An exposed tryptophan and a loop crowded with carboxylates make very different demands on a binder, and this site on an HMA domain-containing protein put them side by side. An antibody Fv had to cover the ring while compensating the acids for any water it displaced. All structures and binding outcomes here were computed, and none was measured at the bench.

The target sequence was: MKTILVFKTSVWGESQVRQLRPLLNQLVNKDGCWNFDLEDCDNILRVETQAVQAPSIASLLHSNGFHCEELH

The starting Fv was: VH: EVQLVQSGAEVKKPGESLKISCKGSGYTFTDDSIGWVRQMPGKGLEWMGIINPASGLARYSPSFQGQVTISADKSITTAYLQWSSLKASDTAMYYCARVGEYHGGAMDYWGQGTLVTVSS VL: DIVMTQTPLSSPVTLGQPASISCRSSQSLVDLDGDNRLSWLQQRPGQPPRLLIYKASDRFSGVPDRFSGSGAGTDFTLKISRVEAEDVGVYYCMQNKRYPYTFGGGTKVEIK

Modelled complex:
């Protein structure tokens, strides 16, 4: 059963998405998908996943220098 | 005490280049984006684009994409708006403003404006 | 792009009387936190714009309490409870829900 996690982030441009892509792919890859909506002024990250938990996504972004806050 | 101080008025001819500046003080420059706004004589406000000073990445309104360059030098807390070849239609007042995260991304503090006059 | 429509274009007001300015957006301005990404700016003659209201109803520091914002979603209102001479100028609404940021066309408040 997949769930959708939604985050407000400080990821701002395509070069930063490219930086995170291999890391997010490794974390989420076989269990789901992810995308950024950078036209939203909150720089939204959506993650559809079966097993990955929100704190793991947040930790990944934090360790790479980005703010990340789960939205309900 | 947040202040944005812009460079002085410019009188230019068509085809000339120009770079105007916006220096921020009284806050951590890399914490908040800087937006640029055009106001043509007697007209309303037009959003030109925004820059994230921490990353140096800029976004542009579609109307201004390819027409101007927005940049920043965080070491001197300064954002820039730049034309490679001015047109008479670029005659306007140009404002910079801070995009304040604590104010929901509103443009909370504004520079005094830089008047750019382009005439033959 | 989100289109912002302001009415009226001009609002002549007698000193001490209220003024009301309307702003309508072509899309909802409610973000995922439930906040409305709508602000109001004042531009006095010959001056840069200044922020009055953010998040539809929150007054910016130093703004007199005669200024109030209300509304949600797509319909927003700025009210001045008792207009003073210093309130003459052009008022703009602005959205920052989605890029590009967009402004309303402005409402000129003047004393009659």
């Amino acid at each position: 059963m997949k769930t959708i996690l939604v985050f407000k982030t400080s990821v701002w441009g395509e070069s930063q998405v490219r930086q995170l892509r291999p890391l997010l792919n490794q974390l989420v890859n076989k269990d789901g998908c992810w995308n950024f909506d950078l036209e939203d002024c909150d720089n939204i990250l959506r993650v559809e996943t079966q097993a990955v938990q929100a704190p793991s996504i947040a930790s990944l972004l934090h360790s790479n220098g980005f703010h990340c806050e789960e939205l309900h | 005490e947040v202040q944005l101080v812009q460079s002085g008025a410019e009188v230019k001819k068509p085809g000339e280049s120009l770079k105007i500046s916006c220096k921020g003080s009284g806050y951590t420059f890399t914490d908040d984006s800087i937006g640029w706004v055009r106001q043509m004589p007697g007209k309303g406000l037009e959003w030109m684009g925004i820059i994230n000073p921490a990353s140096g990445l800029a976004r542009y309104s579609p109307s201004f994409q390819g027409q101007v360059t927005i940049s920043a030098d965080k070491s001197i807390t300064t954002a820039y708006l730049q034309w490679s070849s001015l047109k008479a239609s670029d005659t306007a007042m140009y404002y910079c403003a801070r995009v304040g995260e604590y104010h929901g991304g509103a443009m909370d503090y504004w520079g005094q404006g830089t008047l750019v006059t382009v005439s033959s | 792009d989100i289109v912002m429509t302001q009415t009226p274009l001009s609002s002549p007001v007698t000193l001490g009387q209220p003024a009301s300015i309307s702003c309508r957006s072509s899309q909802s301005l409610v973000d995922l936190d439930g906040d409305n990404r709508l602000s109001w700016l004042q531009q006095r003659p010959g001056q840069p714009p200044r922020l009055l209201i953010y998040k539809a109803s929150d007054r910016f520091s130093g703004v007199p309490d005669r200024f109030s914002g209300s509304g949600a979603g797509t319909d927003f209102t700025l009210k001045i409870s008792r207009v003073e001479a210093e309130d003459v100028g052009v008022y703009y609404c602005m959205q920052n829900k989605r890029y590009p940021y967009t402004f309303g066309g402005g409402t000129k408040v003047e004393i009659k």

Binder residues carry VH or VL and are numbered sequentially along each chain; unprefixed residues are the target's. Initially, VH I50, N52, L57 and R59 gathered around the target's W12, while the third VL loop ran along the acidic stretch from D37 to D42. The first VL loop lay near D42, K8, I44 and L71. Each round modified the incumbent, the best design so far.

For VH R59I with VL K97H, in the first round, predicted binding was far lower. VH R59 had rested against W12 and hydrogen-bonded to the backbone of W12 and L38, while VL K97 had paired with D40. The variant could not be placed reliably, and either loss might have been responsible.

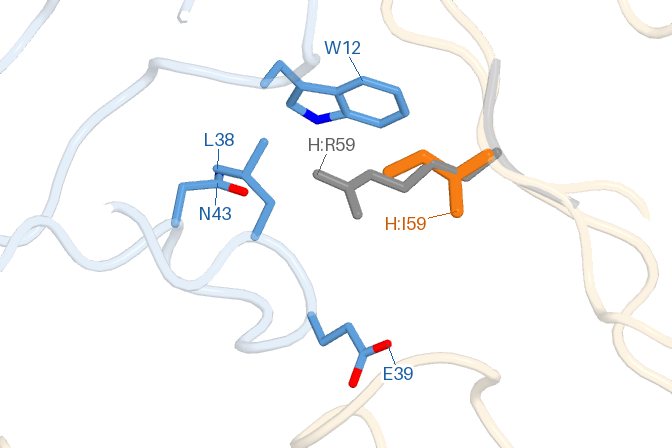
VH R59I overlaid on the earlier pose, with the old side chain gray, the new one orange, and target W12, L38, E39 and N43 blue. These views use one predicted model apiece and draw its polar contacts as dashes; the description keeps to bonds found in a majority of the models.

Scoring VH S55V with VL R98N suggested much poorer binding in the model. VH S55 had made no consistent contact, whereas VL R98 had formed salt bridges with D37 and E39. Losing that charge seemed the likelier cause, although no dependable complex emerged to confirm it.

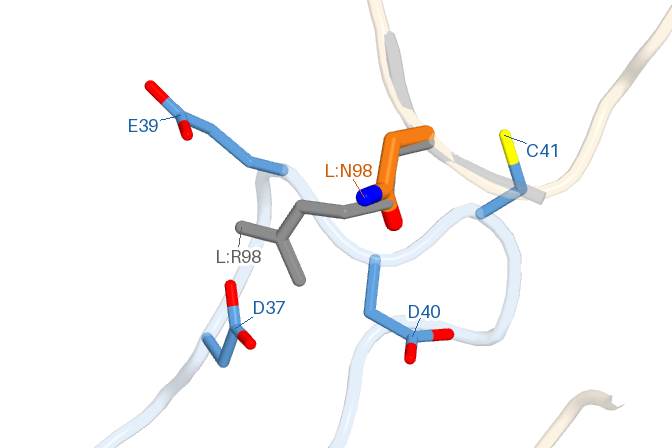
VL R98N overlaid on the earlier pose, beside D37, E39, D40 and C41.

Against the incumbent, VH I50V with VL R37Y was predicted to make a poorer binder. Valine shortened a side chain that had touched W12, and tyrosine removed a charge that had paired with D42, albeit close to the positive K8. The new arrangement was uncertain, and the two effects could not be separated.

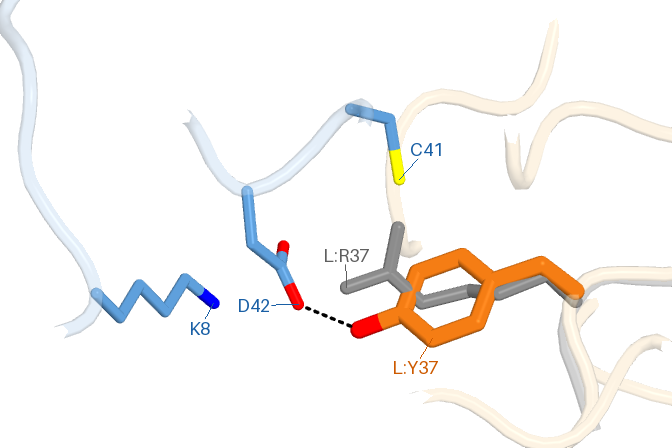
VL R37Y with K8, C41 and D42.

For VH L57I, computed binding held about steady, and the mutation was not kept. Isoleucine lay against W12 and Q16 as leucine had, reasonably enough for a hydrophobic isomer. A salt bridge appeared between VH E101 and K8 without evident benefit.

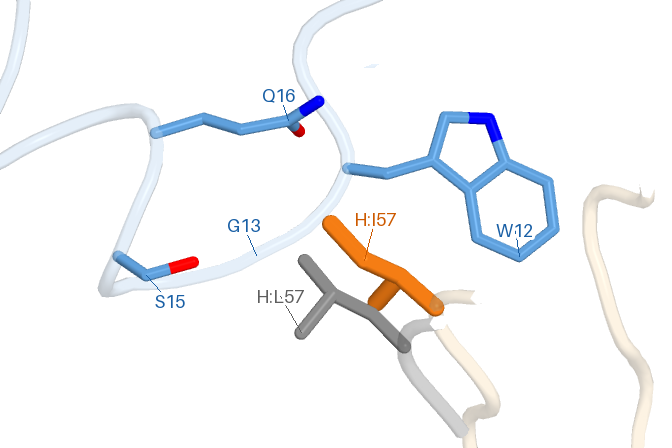
VH L57I with W12, G13, S15 and Q16.

Scoring VH R59T pointed to far weaker predicted binding. The binder's position became unreliable, this time from a single mutation. Threonine was presumably too short to replace an arginine that both lay along W12 and donated hydrogen bonds to the target backbone.

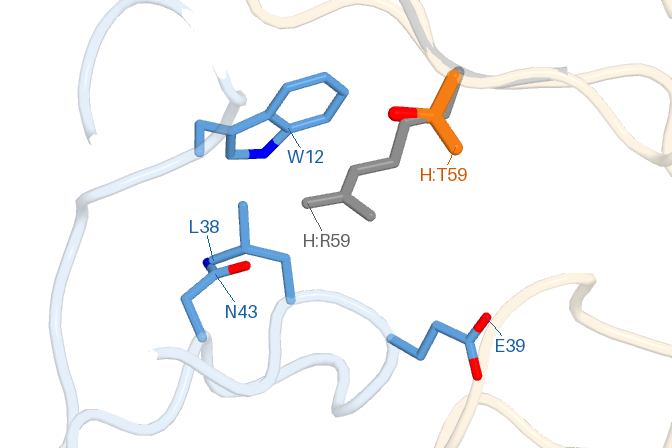
VH R59T overlaid on the earlier pose, near W12, L38, E39 and N43.

Relative to the incumbent, VL K97L was predicted to weaken binding. The lysine had made a salt bridge with D40 and a main-chain hydrogen bond with C41. Leucine could in principle keep the latter, so the missing charge was the probable cost, though the variant's geometry was unresolved.

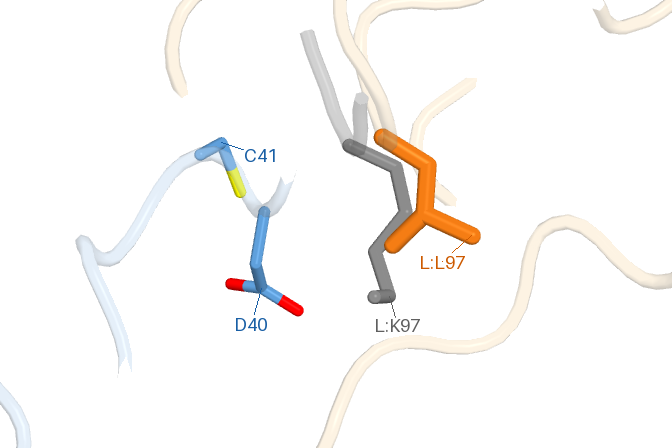
VL K97L beside D40 and C41.

For VH S33M, modelled binding was lower. The serine had only grazed W12, and methionine gave no trustworthy complex. With so little contact to lose, crowding by the longer side chain was a plausible but unproven explanation.

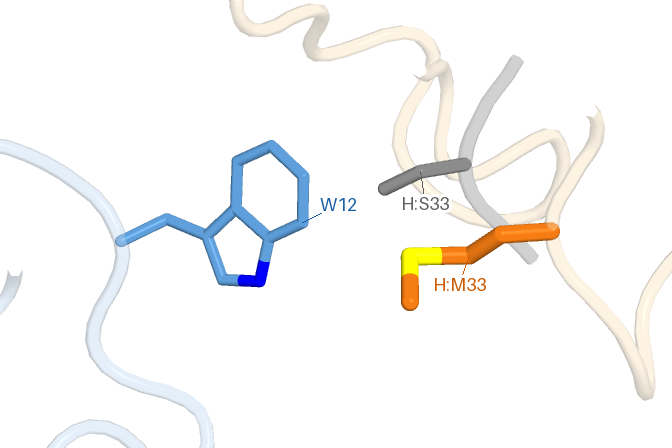
VH S33M next to W12.

Scoring VL R98Y suggested a large fall in predicted binding. Tyrosine offered bulk and a hydroxyl but no charge for D37 and E39, and the Fv found no convincing placement. Together with the asparagine variant, this argued that the position needed a cation.

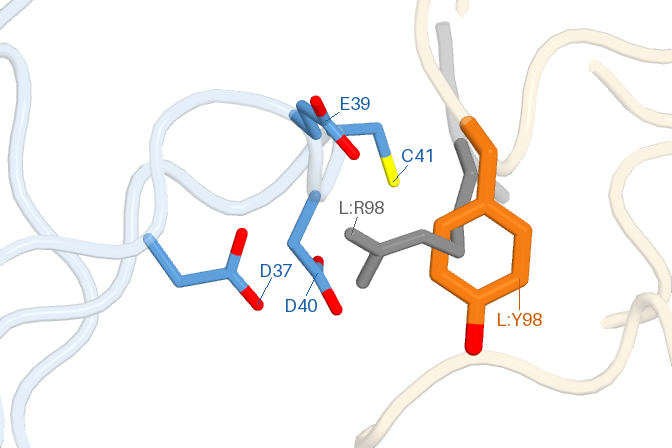
VL R98Y with D37, E39, D40 and C41.

Against the incumbent, VH R59V with VL N96L was expected to bind far more poorly. VL N96 had merely brushed C41, and the new contacts could not be trusted. Losing the arginine's backbone hydrogen bonds could have sufficed, judging from threonine, so the leucine's effect remained unknown.

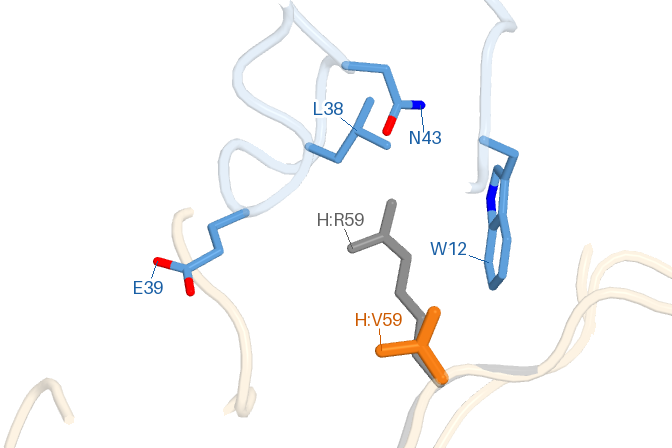
VH R59V overlaid on the earlier pose, among W12, L38, E39 and N43.

For VL D33R, predicted binding was higher, and this variant replaced the starting design as incumbent. The aspartate had scarcely reached L71; arginine leaned on it and formed a salt bridge with E69, while VH E101 paired with K8. Trading an acid for a long cation on this acidic surface apparently outweighed the arginine's own proximity to K8.

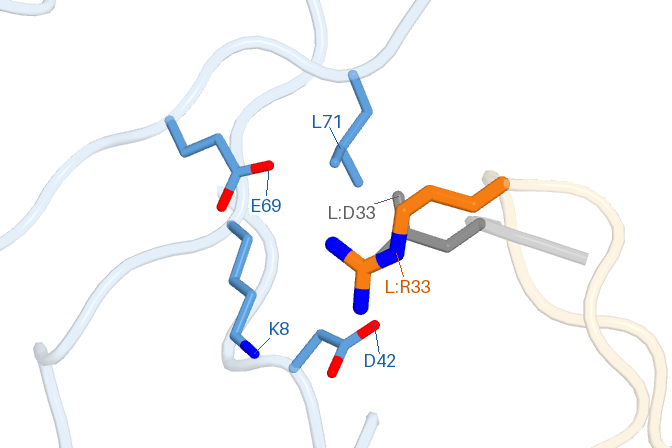
VL D33R with K8, D42, E69 and L71.

Scoring VH L57I on this new background suggested essentially unchanged binding in the model, so leucine stayed. Both isomers again touched W12 and Q16, implying that the position of the branch mattered little by itself.

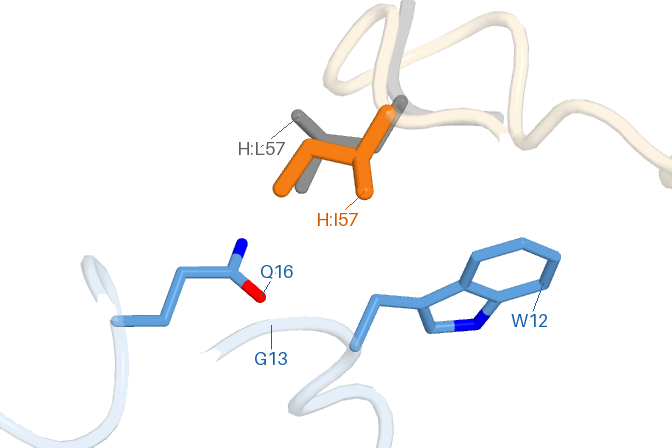
VH L57I beside W12, G13 and Q16.

Compared with the incumbent, VL K97H with VL R98K was predicted to give a poorer binder. Histidine kept the main-chain bond to C41 but lost the salt bridge to D40. The new lysine paired with D37 and D40, abandoning E39. Two cations probably served this cluster of acids better than one, although neither mutation was tested alone.

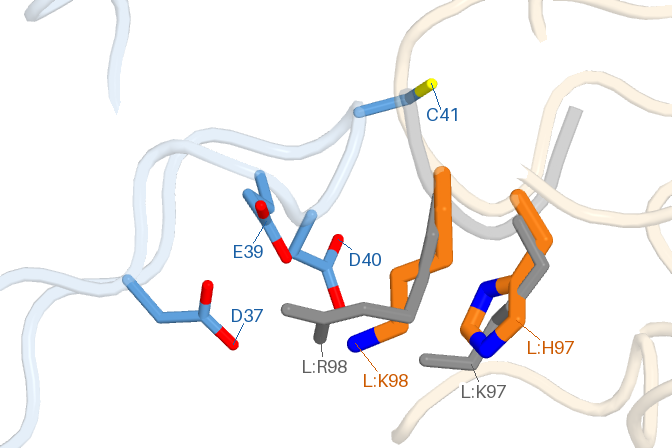
VL R98K and VL K97H with D37, E39, D40 and C41.

For VH S33P with VH L57I, computed binding rose, and both were carried forward. Proline settled against W12, which serine had hardly touched; isoleucine retained W12 and Q16, and VH R59 added packing with L38. Since VH L57I alone had twice been neutral, proline was the likelier contributor, though cooperation remained possible. Its compact ring may have fitted where methionine could not.

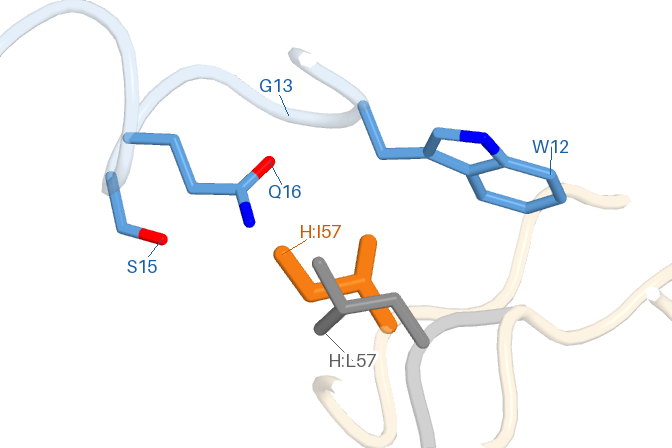
VH L57I near W12, G13, S15 and Q16.

Scoring VL D31K with VL K97R indicated poorer predicted binding. Locally the pair looked attractive: lysine replaced a repulsion from D42 with a salt bridge, and arginine preserved the bonds to D40 and C41. VL L32 lost its contact with I44, hinting at a shifted loop, but the contacts did not clearly explain the decline.

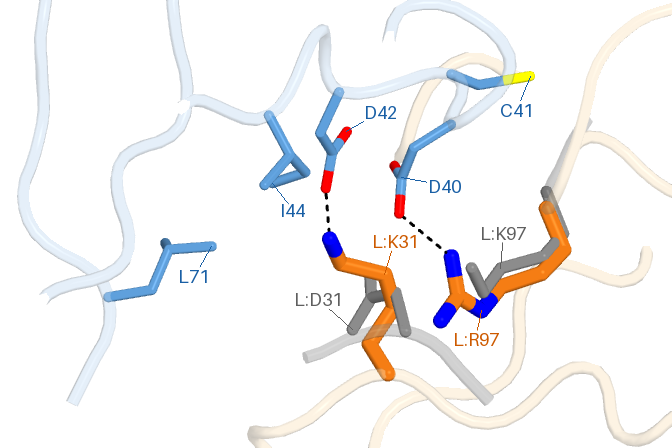
VL K97R and VL D31K with D40, C41, D42, I44 and L71.

Against the incumbent, VH N52I was predicted to bind less well. Both residues lay against W12, so the contacts offered no explanation. Perhaps the amide helped shape its own loop, or the branched replacement fitted awkwardly.

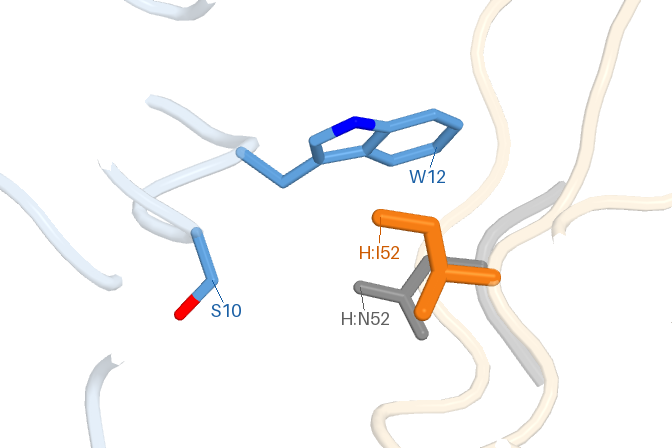
VH N52I with S10 and W12.

For VL R33E with VL K97L, modelled binding was far lower. Glutamate still touched L71 but brought negative charge near D42 and E69, while leucine kept the C41 backbone bond and gave up D40. VL Y99 and VL Y101 came off C41, and VH E101 parted from K8. A new hydrogen bond from VH R59 to N43 evidently could not offset what looked like a broad charge mismatch.

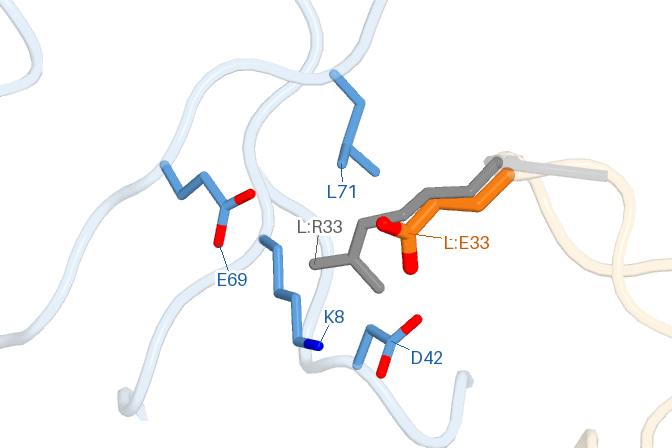
VL R33E with K8, D42, E69 and L71.

Scoring VL D31S with VL Y101M suggested better predicted binding, and both entered the incumbent. Serine removed a carboxylate from beside D42 while making only glancing contact, and methionine took over the tyrosine's packing against C41. The gain came even though VL L32 and VL R33 withdrew from L71. Relief of repulsion was plausible, but could not be distinguished from a better fit at C41.

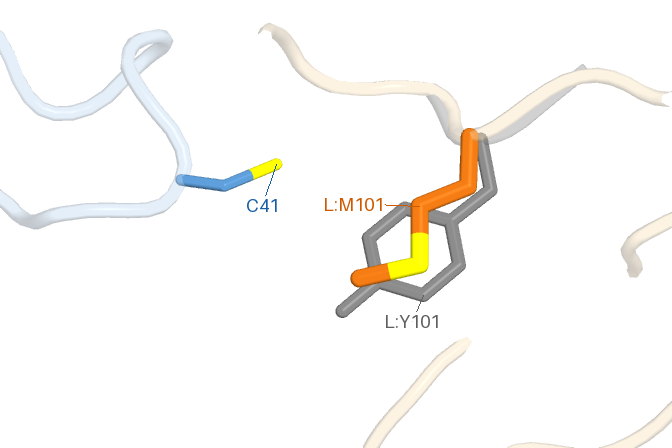
VL Y101M beside C41.

That design was the best overall, with a confidently modelled interface and predicted binding far above that of the start. It carried VH S33P and L57I together with VL D31S, D33R and Y101M.

Its sequence was: VH: EVQLVQSGAEVKKPGESLKISCKGSGYTFTDDPIGWVRQMPGKGLEWMGIINPASGIARYSPSFQGQVTISADKSITTAYLQWSSLKASDTAMYYCARVGEYHGGAMDYWGQGTLVTVSS VL: DIVMTQTPLSSPVTLGQPASISCRSSQSLVSLRGDNRLSWLQQRPGQPPRLLIYKASDRFSGVPDRFSGSGAGTDFTLKISRVEAEDVGVYYCMQNKRYPMTFGGGTKVEIK

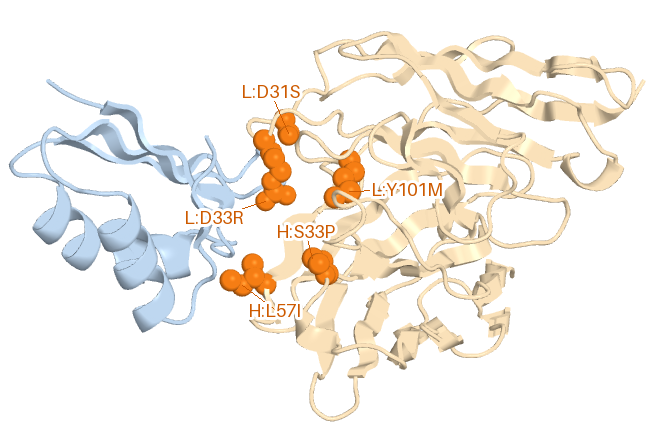
The whole final complex, with the target pale blue, the binder pale orange, and side chains that differ from the start as orange spheres.

Around W12, the predictions favored a close-fitting surround of VH P33, I50 and N52, with leucine or isoleucine at VH 57. They particularly favored arginine at VH 59, which could lie along the ring while hydrogen-bonding to the target backbone. Hydrophobicity alone was a poor guide, since methionine at VH 33 and isoleucine at VH 52 both lost ground.

Across the acidic surface, the favored design placed cations at VL R98 for D37 and E39, VL K97 for D40, VL R37 for D42 and VL R33 for E69, with VH E101 answering K8. Main-chain bonds from VL K97 and VL Y99 held the target loop, while VL M101 and VL L32 supplied nonpolar contact with C41 and I44. The predictions argued against shortening VH R59, neutralizing VL 97 or 98, or putting an acid at VL 33 and probably VL 31. Nor did every added salt bridge pay: at VL 31, the favored variant carried a small, neutral serine.